Mutating a minibinder against a phasin domain-containing protein

The target is a phasin domain-containing protein from unclassified Deltaproteobacteria, and the sequence shown may be just one domain of it. The site is mostly helical, running from an aromatic patch through a short loop and along an alanine-rich helix to a cluster of basic residues.

Target sequence: MKPIESWLTSFKGWVKKAGEFTAEESKVLSIRAKEAAHLTSLNAKKHKVTREYQETCAQIGQQVIGLSKGGNPNVVHEPKVRELISRASSLEKDMKKLEEEAEGYKQECNQEISQVHKKAA

Starting binder, 63 residues with two helices: QRRRGDDDDDRRRRAVARALSYFLQGIQEVREILKEDGDDDDDADDFLYQATQNNFNVIISVL

All structures and binding outcomes here come from computer prediction, not measurement. Each step mutates the incumbent, meaning the best design so far, and is judged against it.

1. Q: Binder F56, in the second helix, rests against target S10 and F11. Is F56->L likely to gain or lose affinity?

A: It is predicted to gain, and becomes the incumbent. L56 leaves those partners and only grazes target W7. The contacts do not explain the gain, though a smaller hydrophobic side chain may fit more easily beside the aromatic patch.

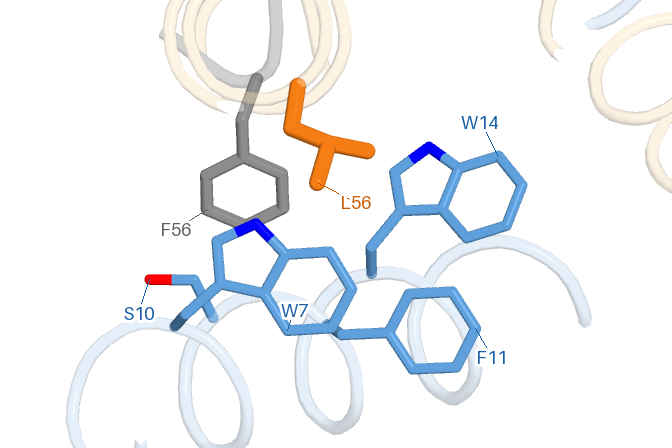
F56->L near target W7, S10, F11 and W14, with the old side chain gray, the new one orange and target residues blue. The close-ups each come from a single predicted structure, whose polar contacts are dashed; the text goes by what most predictions agree on, which may be fewer bonds.

2. Q: In the binder's first helix, I33 lies against target S41, A44, K45 and K48, and L34 against A44. What happens to binding with I33->D/L34->W?

A: Predicted binding falls sharply, and the incumbent stays. No reliable bound arrangement emerges. Aspartate may put charge where nonpolar packing is needed, or tryptophan may crowd the interface, but their effects cannot be separated.

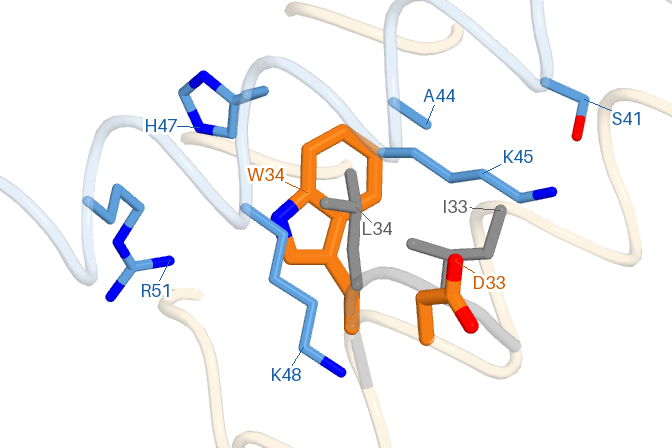
I33->D/L34->W overlaid on the incumbent's pose, near target S41, A44, K45, H47, K48 and R51.

3. Q: Binder D8, early in the first helix, has no lasting contact with the target. Is D8->G worth pursuing?

A: Yes, it is predicted to bind better and is carried forward. G8 forms a backbone-to-backbone hydrogen bond with target F21. Binder R4 also reaches target E20, and binder R11 reaches target F21 and T22. Removing the side chain probably lets this end of the helix approach the target's loop.

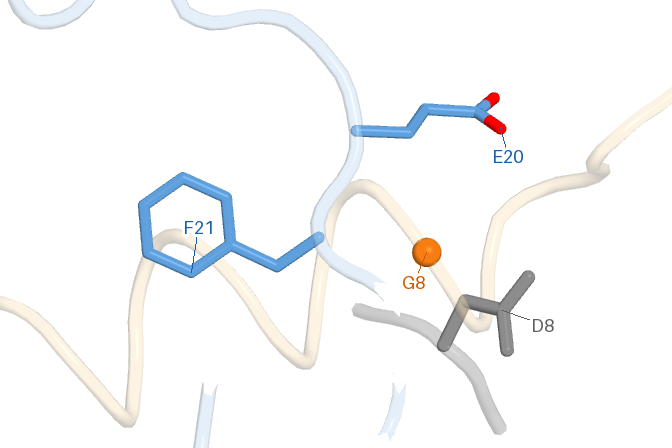
D8->G beside target E20 and F21.

4. Q: Binder Y22, midway along the first helix, sits against target A33 and K34. Should Y22->E raise or lower affinity?

A: A large loss is predicted, so Y22 stays. The variant cannot be placed on the target with confidence. Glutamate could in principle pair with K34, but it probably cannot replace the ring's broad contact with alanine and the lysine's carbon chain.

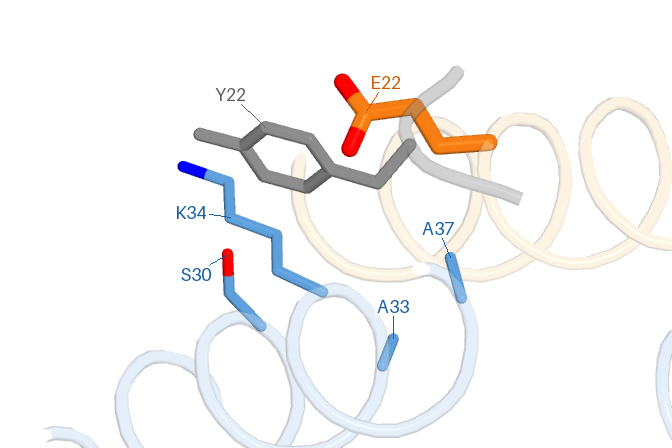
Y22->E beside target S30, A33, K34 and A37.

5. Q: What happens to binding if Y22->R replaces the same binder ring, which covers target A33 and K34?

A: Computed binding drops steeply, and the mutation is discarded. Again there is no dependable complex. Arginine may be repelled by K34, but since both charges fare badly, loss of the ring is the simpler inference.

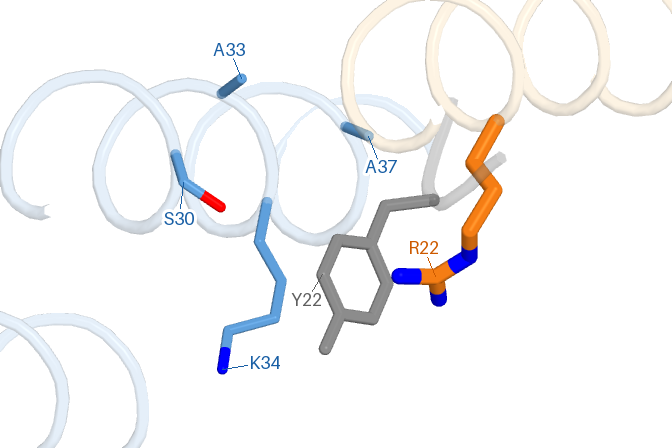
Y22->R beside target S30, A33, K34 and A37.

6. Q: Is Y22->N, which puts a neutral amide at the binder position facing target A33 and K34, worth pursuing?

A: No, it is predicted to bind far worse, and the incumbent stands. Its placement is also uncertain. Charge alone therefore cannot explain this series, which suggests that the position needs a large, fairly nonpolar surface.

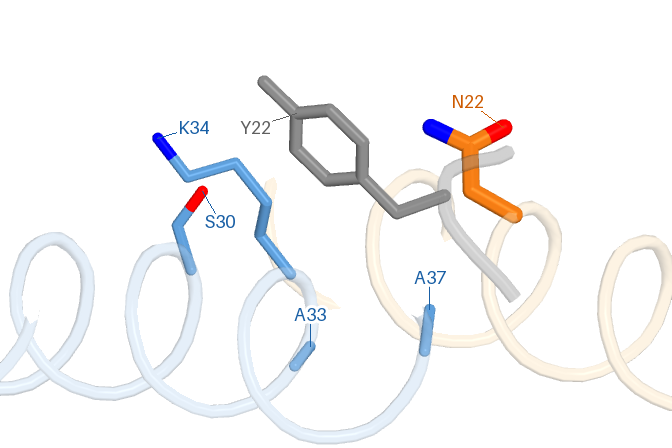
Y22->N beside target S30, A33, K34 and A37.

7. Q: Binder F47, in the second helix, contacts target N43, A44 and H47. Is F47->H likely to gain or lose affinity?

A: It is expected to lose a great deal, so F47 remains. No convincing binding mode appears. Histidine keeps a flat ring but is smaller and more polar, which probably suits the surface around target A44 poorly.

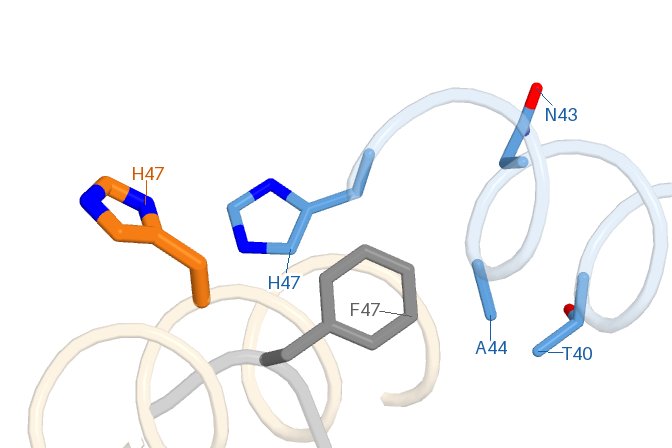
F47->H overlaid on the incumbent's pose, near target T40, N43, A44 and H47.

8. Q: Binder R12, in the first helix, touches target V15, G19 and F21 and hydrogen-bonds to the G19 backbone. Binder L34 now meets target H47. What does R12->M/L34->I do to binding?

A: Predicted binding decreases greatly, and the pair is dropped. The complex is too uncertain to yield contacts. Methionine cannot make arginine's side-chain hydrogen bond, and isoleucine branches closer to the backbone than leucine, but this step cannot show which change matters.

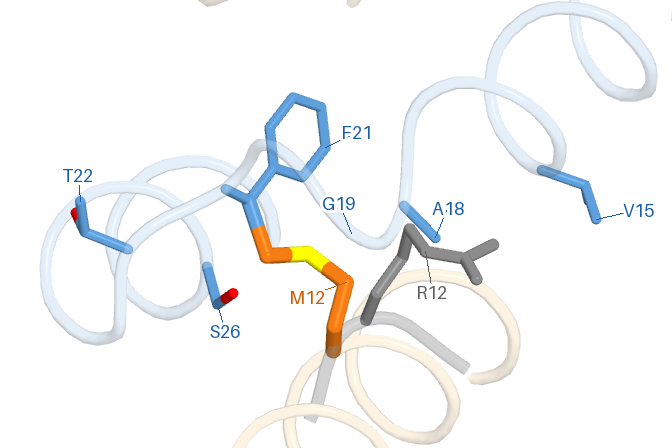
R12->M near target V15, A18, G19, F21, T22 and S26.

9. Q: Binder I33 nestles among target A44, K45 and K48. Is I33->W worth pursuing?

A: No, modelled binding is much weaker, and I33 is retained. The variant finds no well-defined position on the target. Tryptophan is hydrophobic too, so the likely difficulty is fitting its wide, rigid ring into a space that suits isoleucine.

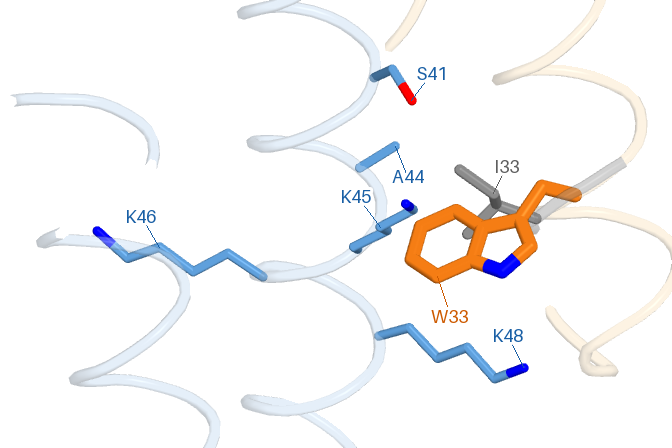
I33->W overlaid on the incumbent's pose, near target S41, A44, K45, K46 and K48.

10. Q: The backbone of binder G8 hydrogen-bonds to that of target F21. Which way is G8->N likely to move affinity?

A: Predicted affinity goes down, so glycine stays. N8 has no stable contact, binder R4 loses target E20, and binder R11 loses target F21 and T22, although binder N55 gains target W7. This largely undoes step 3 and suggests that even an uncharged side chain hinders the approach to the loop.

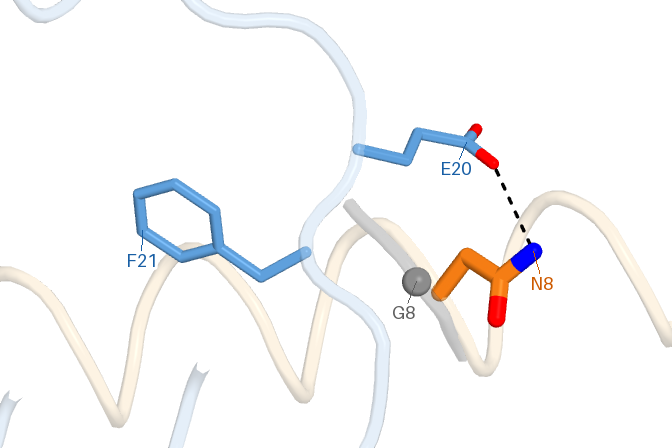
G8->N beside target E20 and F21.

11. Q: Binder R12 contacts target V15, G19 and F21, while binder Y49, in the second helix, leans on target P3. What happens to binding with R12->M/Y49->A?

A: It is predicted to decrease, and the incumbent holds. M12 meets target F11, V15 and F21 but lacks the G19 hydrogen bond, and A49 has no regular partner. Binder G8 loses its bond to target F21, and binder R11 leaves target T22 and A23. A looser hold on the loop or the missing tyrosine could be responsible.

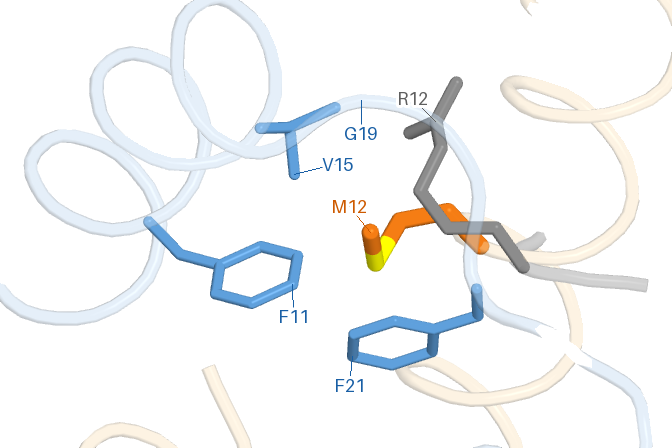
R12->M near target F11, V15, G19 and F21.

12. Q: Binder R12 lies along target V15, G19 and F21, and binder V58, late in the second helix, touches target R32. Is R12->I/V58->L worth pursuing?

A: No, it is computed to bind far worse and is set aside. With no trustworthy bound structure, contacts cannot explain the loss. Both mutations alter side-chain shape and could disturb packing, but neither is tested alone.

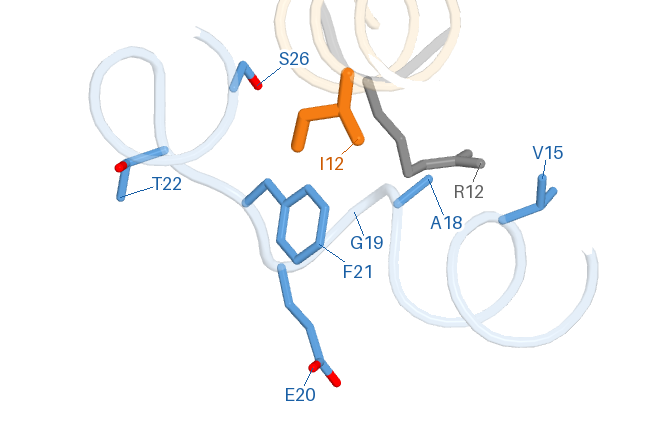
R12->I near target V15, G19, E20, F21, T22 and S26.

13. Q: Binder F47 presses against target N43, A44 and H47. Is F47->I likely to gain or lose affinity?

A: Likely neither: predicted affinity holds, and the incumbent is kept. I47 retains only target H47. Binder F23, A51 and N55 gain target F11, T40 and W7 respectively, while binder G8 and R11 lose contacts with target F21 and binder Y49 leaves target P3. Taken with step 7, this suggests that nonpolar character matters more here than a ring.

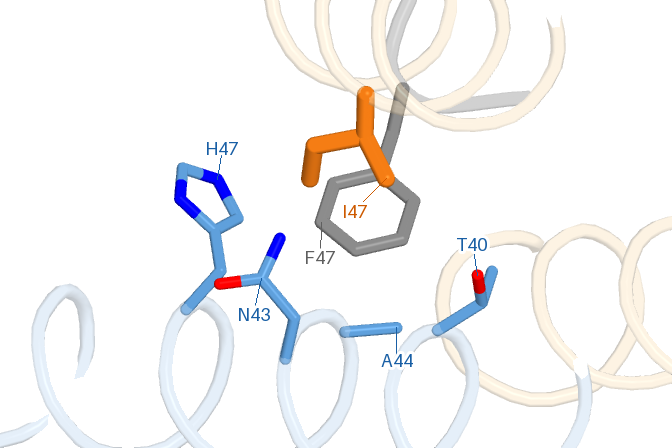
F47->I beside target T40, N43, A44 and H47.

14. Q: Binder D43, near the start of the second helix, just brushes target R51. What happens to binding with D43->S?

A: Modelled binding decreases, so D43 stays. S43 makes no persistent contact, and binder R4 and L56 lose target E20 and W7 respectively. Aspartate's negative charge probably helps hold the binder near the basic cluster, since electrostatic attraction does not require tight contact.

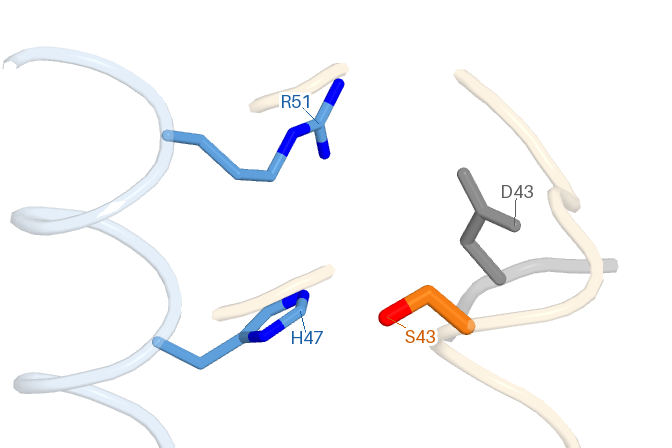
D43->S beside target H47 and R51.

15. Q: Binder V30, in the first helix, contacts target T40 and A44, and binder I60, in the second, contacts target W14. Is V30->A/I60->A worth pursuing?

A: Yes, it is predicted to bind better, and both mutations join the incumbent. The alanines only skim the same partners. Binder L24 and N55 gain target W7, while binder R12, E29 and Y49 lose packing against target G19, S41 and P3 respectively. Small, helix-favoring alanines may let the helices settle more comfortably, but neither can be credited alone.

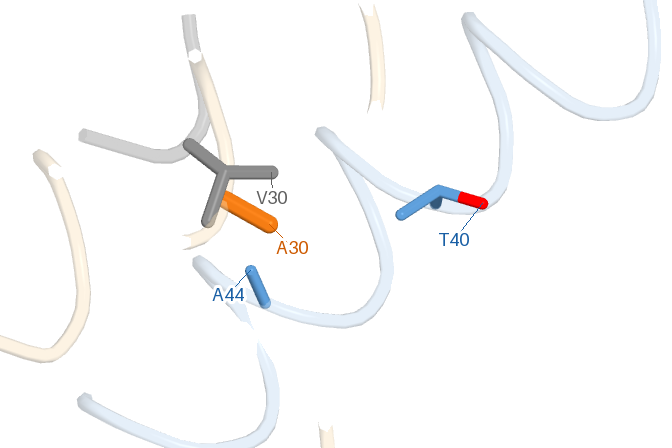
V30->A beside target T40 and A44.

16. Q: Binder R12 now rests against only target V15 and F21. Is R12->M alone likely to gain or lose affinity?

A: A gain is predicted, making this the incumbent. M12 keeps both partners, although binder L20 loses target F11 and binder L24 loses target I4 and W7. With arginine no longer bonded to target G19, a flexible, uncharged chain plausibly suits these hydrophobic neighbors better. The losses in steps 8 and 11 may reflect the accompanying mutations or the earlier incumbent, where that bond was present.

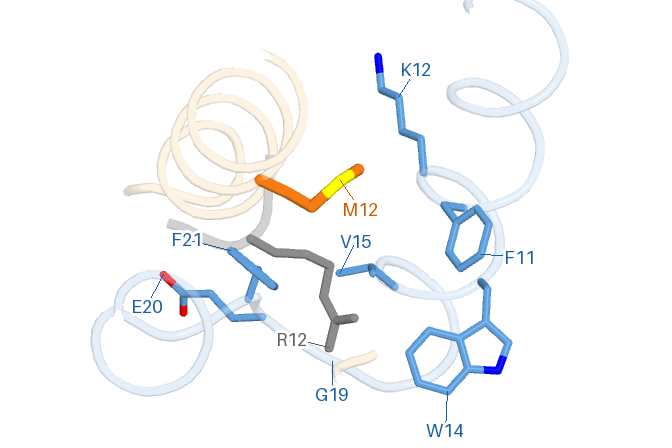
R12->M near target F11, W14, V15, G19 and F21.

17. Q: Binder Y22 still covers target A33 and K34. What happens to binding with Y22->W?

A: Predicted binding stays about level, and tyrosine is kept. W22 holds both contacts and adds target A37, with no clear benefit. Alongside steps 4 to 6, this suggests that an aromatic face is what counts and that the tyrosine hydroxyl is dispensable.

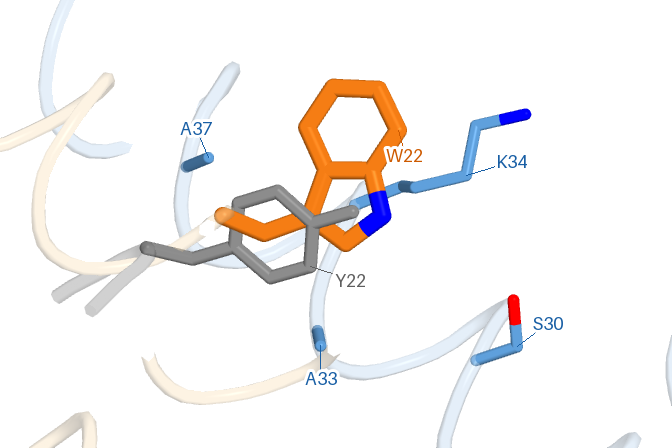
Y22->W beside target S30, A33, K34 and A37.

18. Q: Binder R11, in the first helix, hydrogen-bonds to the backbone of target F21 and stretches across target F21, T22, A23 and S26. Is R11->L worth pursuing?

A: Not for binding, which is predicted to be essentially unchanged, so R11 remains. L11 keeps the same packing partners without the hydrogen bond. Arginine's contribution here probably comes mostly from its carbon chain, for which leucine can stand in.

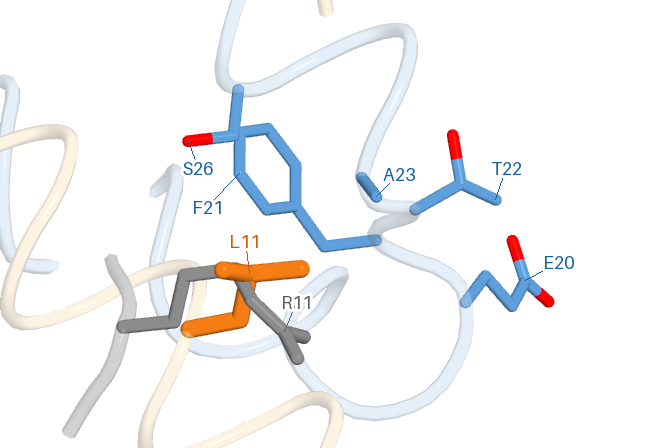
R11->L beside target E20, F21, T22, A23 and S26.

The best design overall is the incumbent from step 16, carrying D8->G/R12->M/V30->A/F56->L/I60->A. It is predicted to bind far better than the starting binder, and its interface is modelled with confidence.

Final sequence: QRRRGDDGDDRMRRAVARALSYFLQGIQEAREILKEDGDDDDDADDFLYQATQNNLNVIASVL

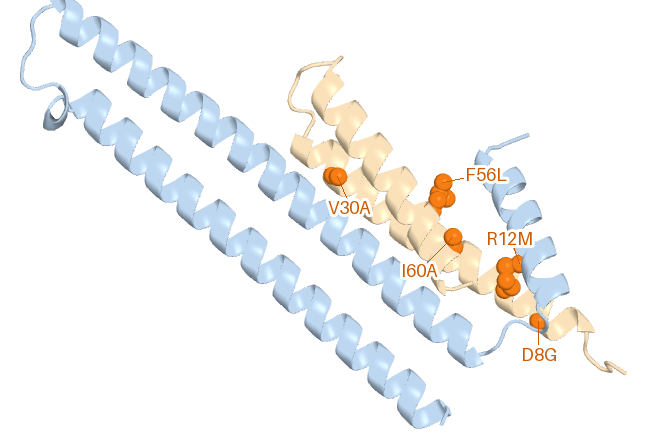
The whole final complex, with the target pale blue, the binder pale orange and side chains that differ from the start as orange spheres.

What does this target want from a binder? At the target's loop around F21, the predictions favor glycine at binder position 8 and side chains that offer nonpolar packing nearby: arginine or leucine at 11, and methionine at 12, at least once A30 and A60 are in place.

Along the target's alanine-rich helix, they favor an aromatic residue, tyrosine or tryptophan, at binder position 22, over target A33 and K34. Around target A44 and H47 they favor isoleucine at binder 33 and phenylalanine or isoleucine at binder 47. Aspartate suits binder 43, which in the final model hydrogen-bonds to target H47 and forms a salt bridge with target R51. Elsewhere less bulk is favored, with leucine at binder 56 beside target W7, and alanines at binder 30 and 60, tested only together.

The predictions argue against aspartate or asparagine at binder position 8, glutamate, arginine or asparagine at 22, tryptophan at 33, serine at 43 and histidine at 47. Aspartate at 33, isoleucine at 12 and the changes to binder L34, Y49 and V58 appear only in losing pairs, so they call for caution, although their individual effects remain unknown.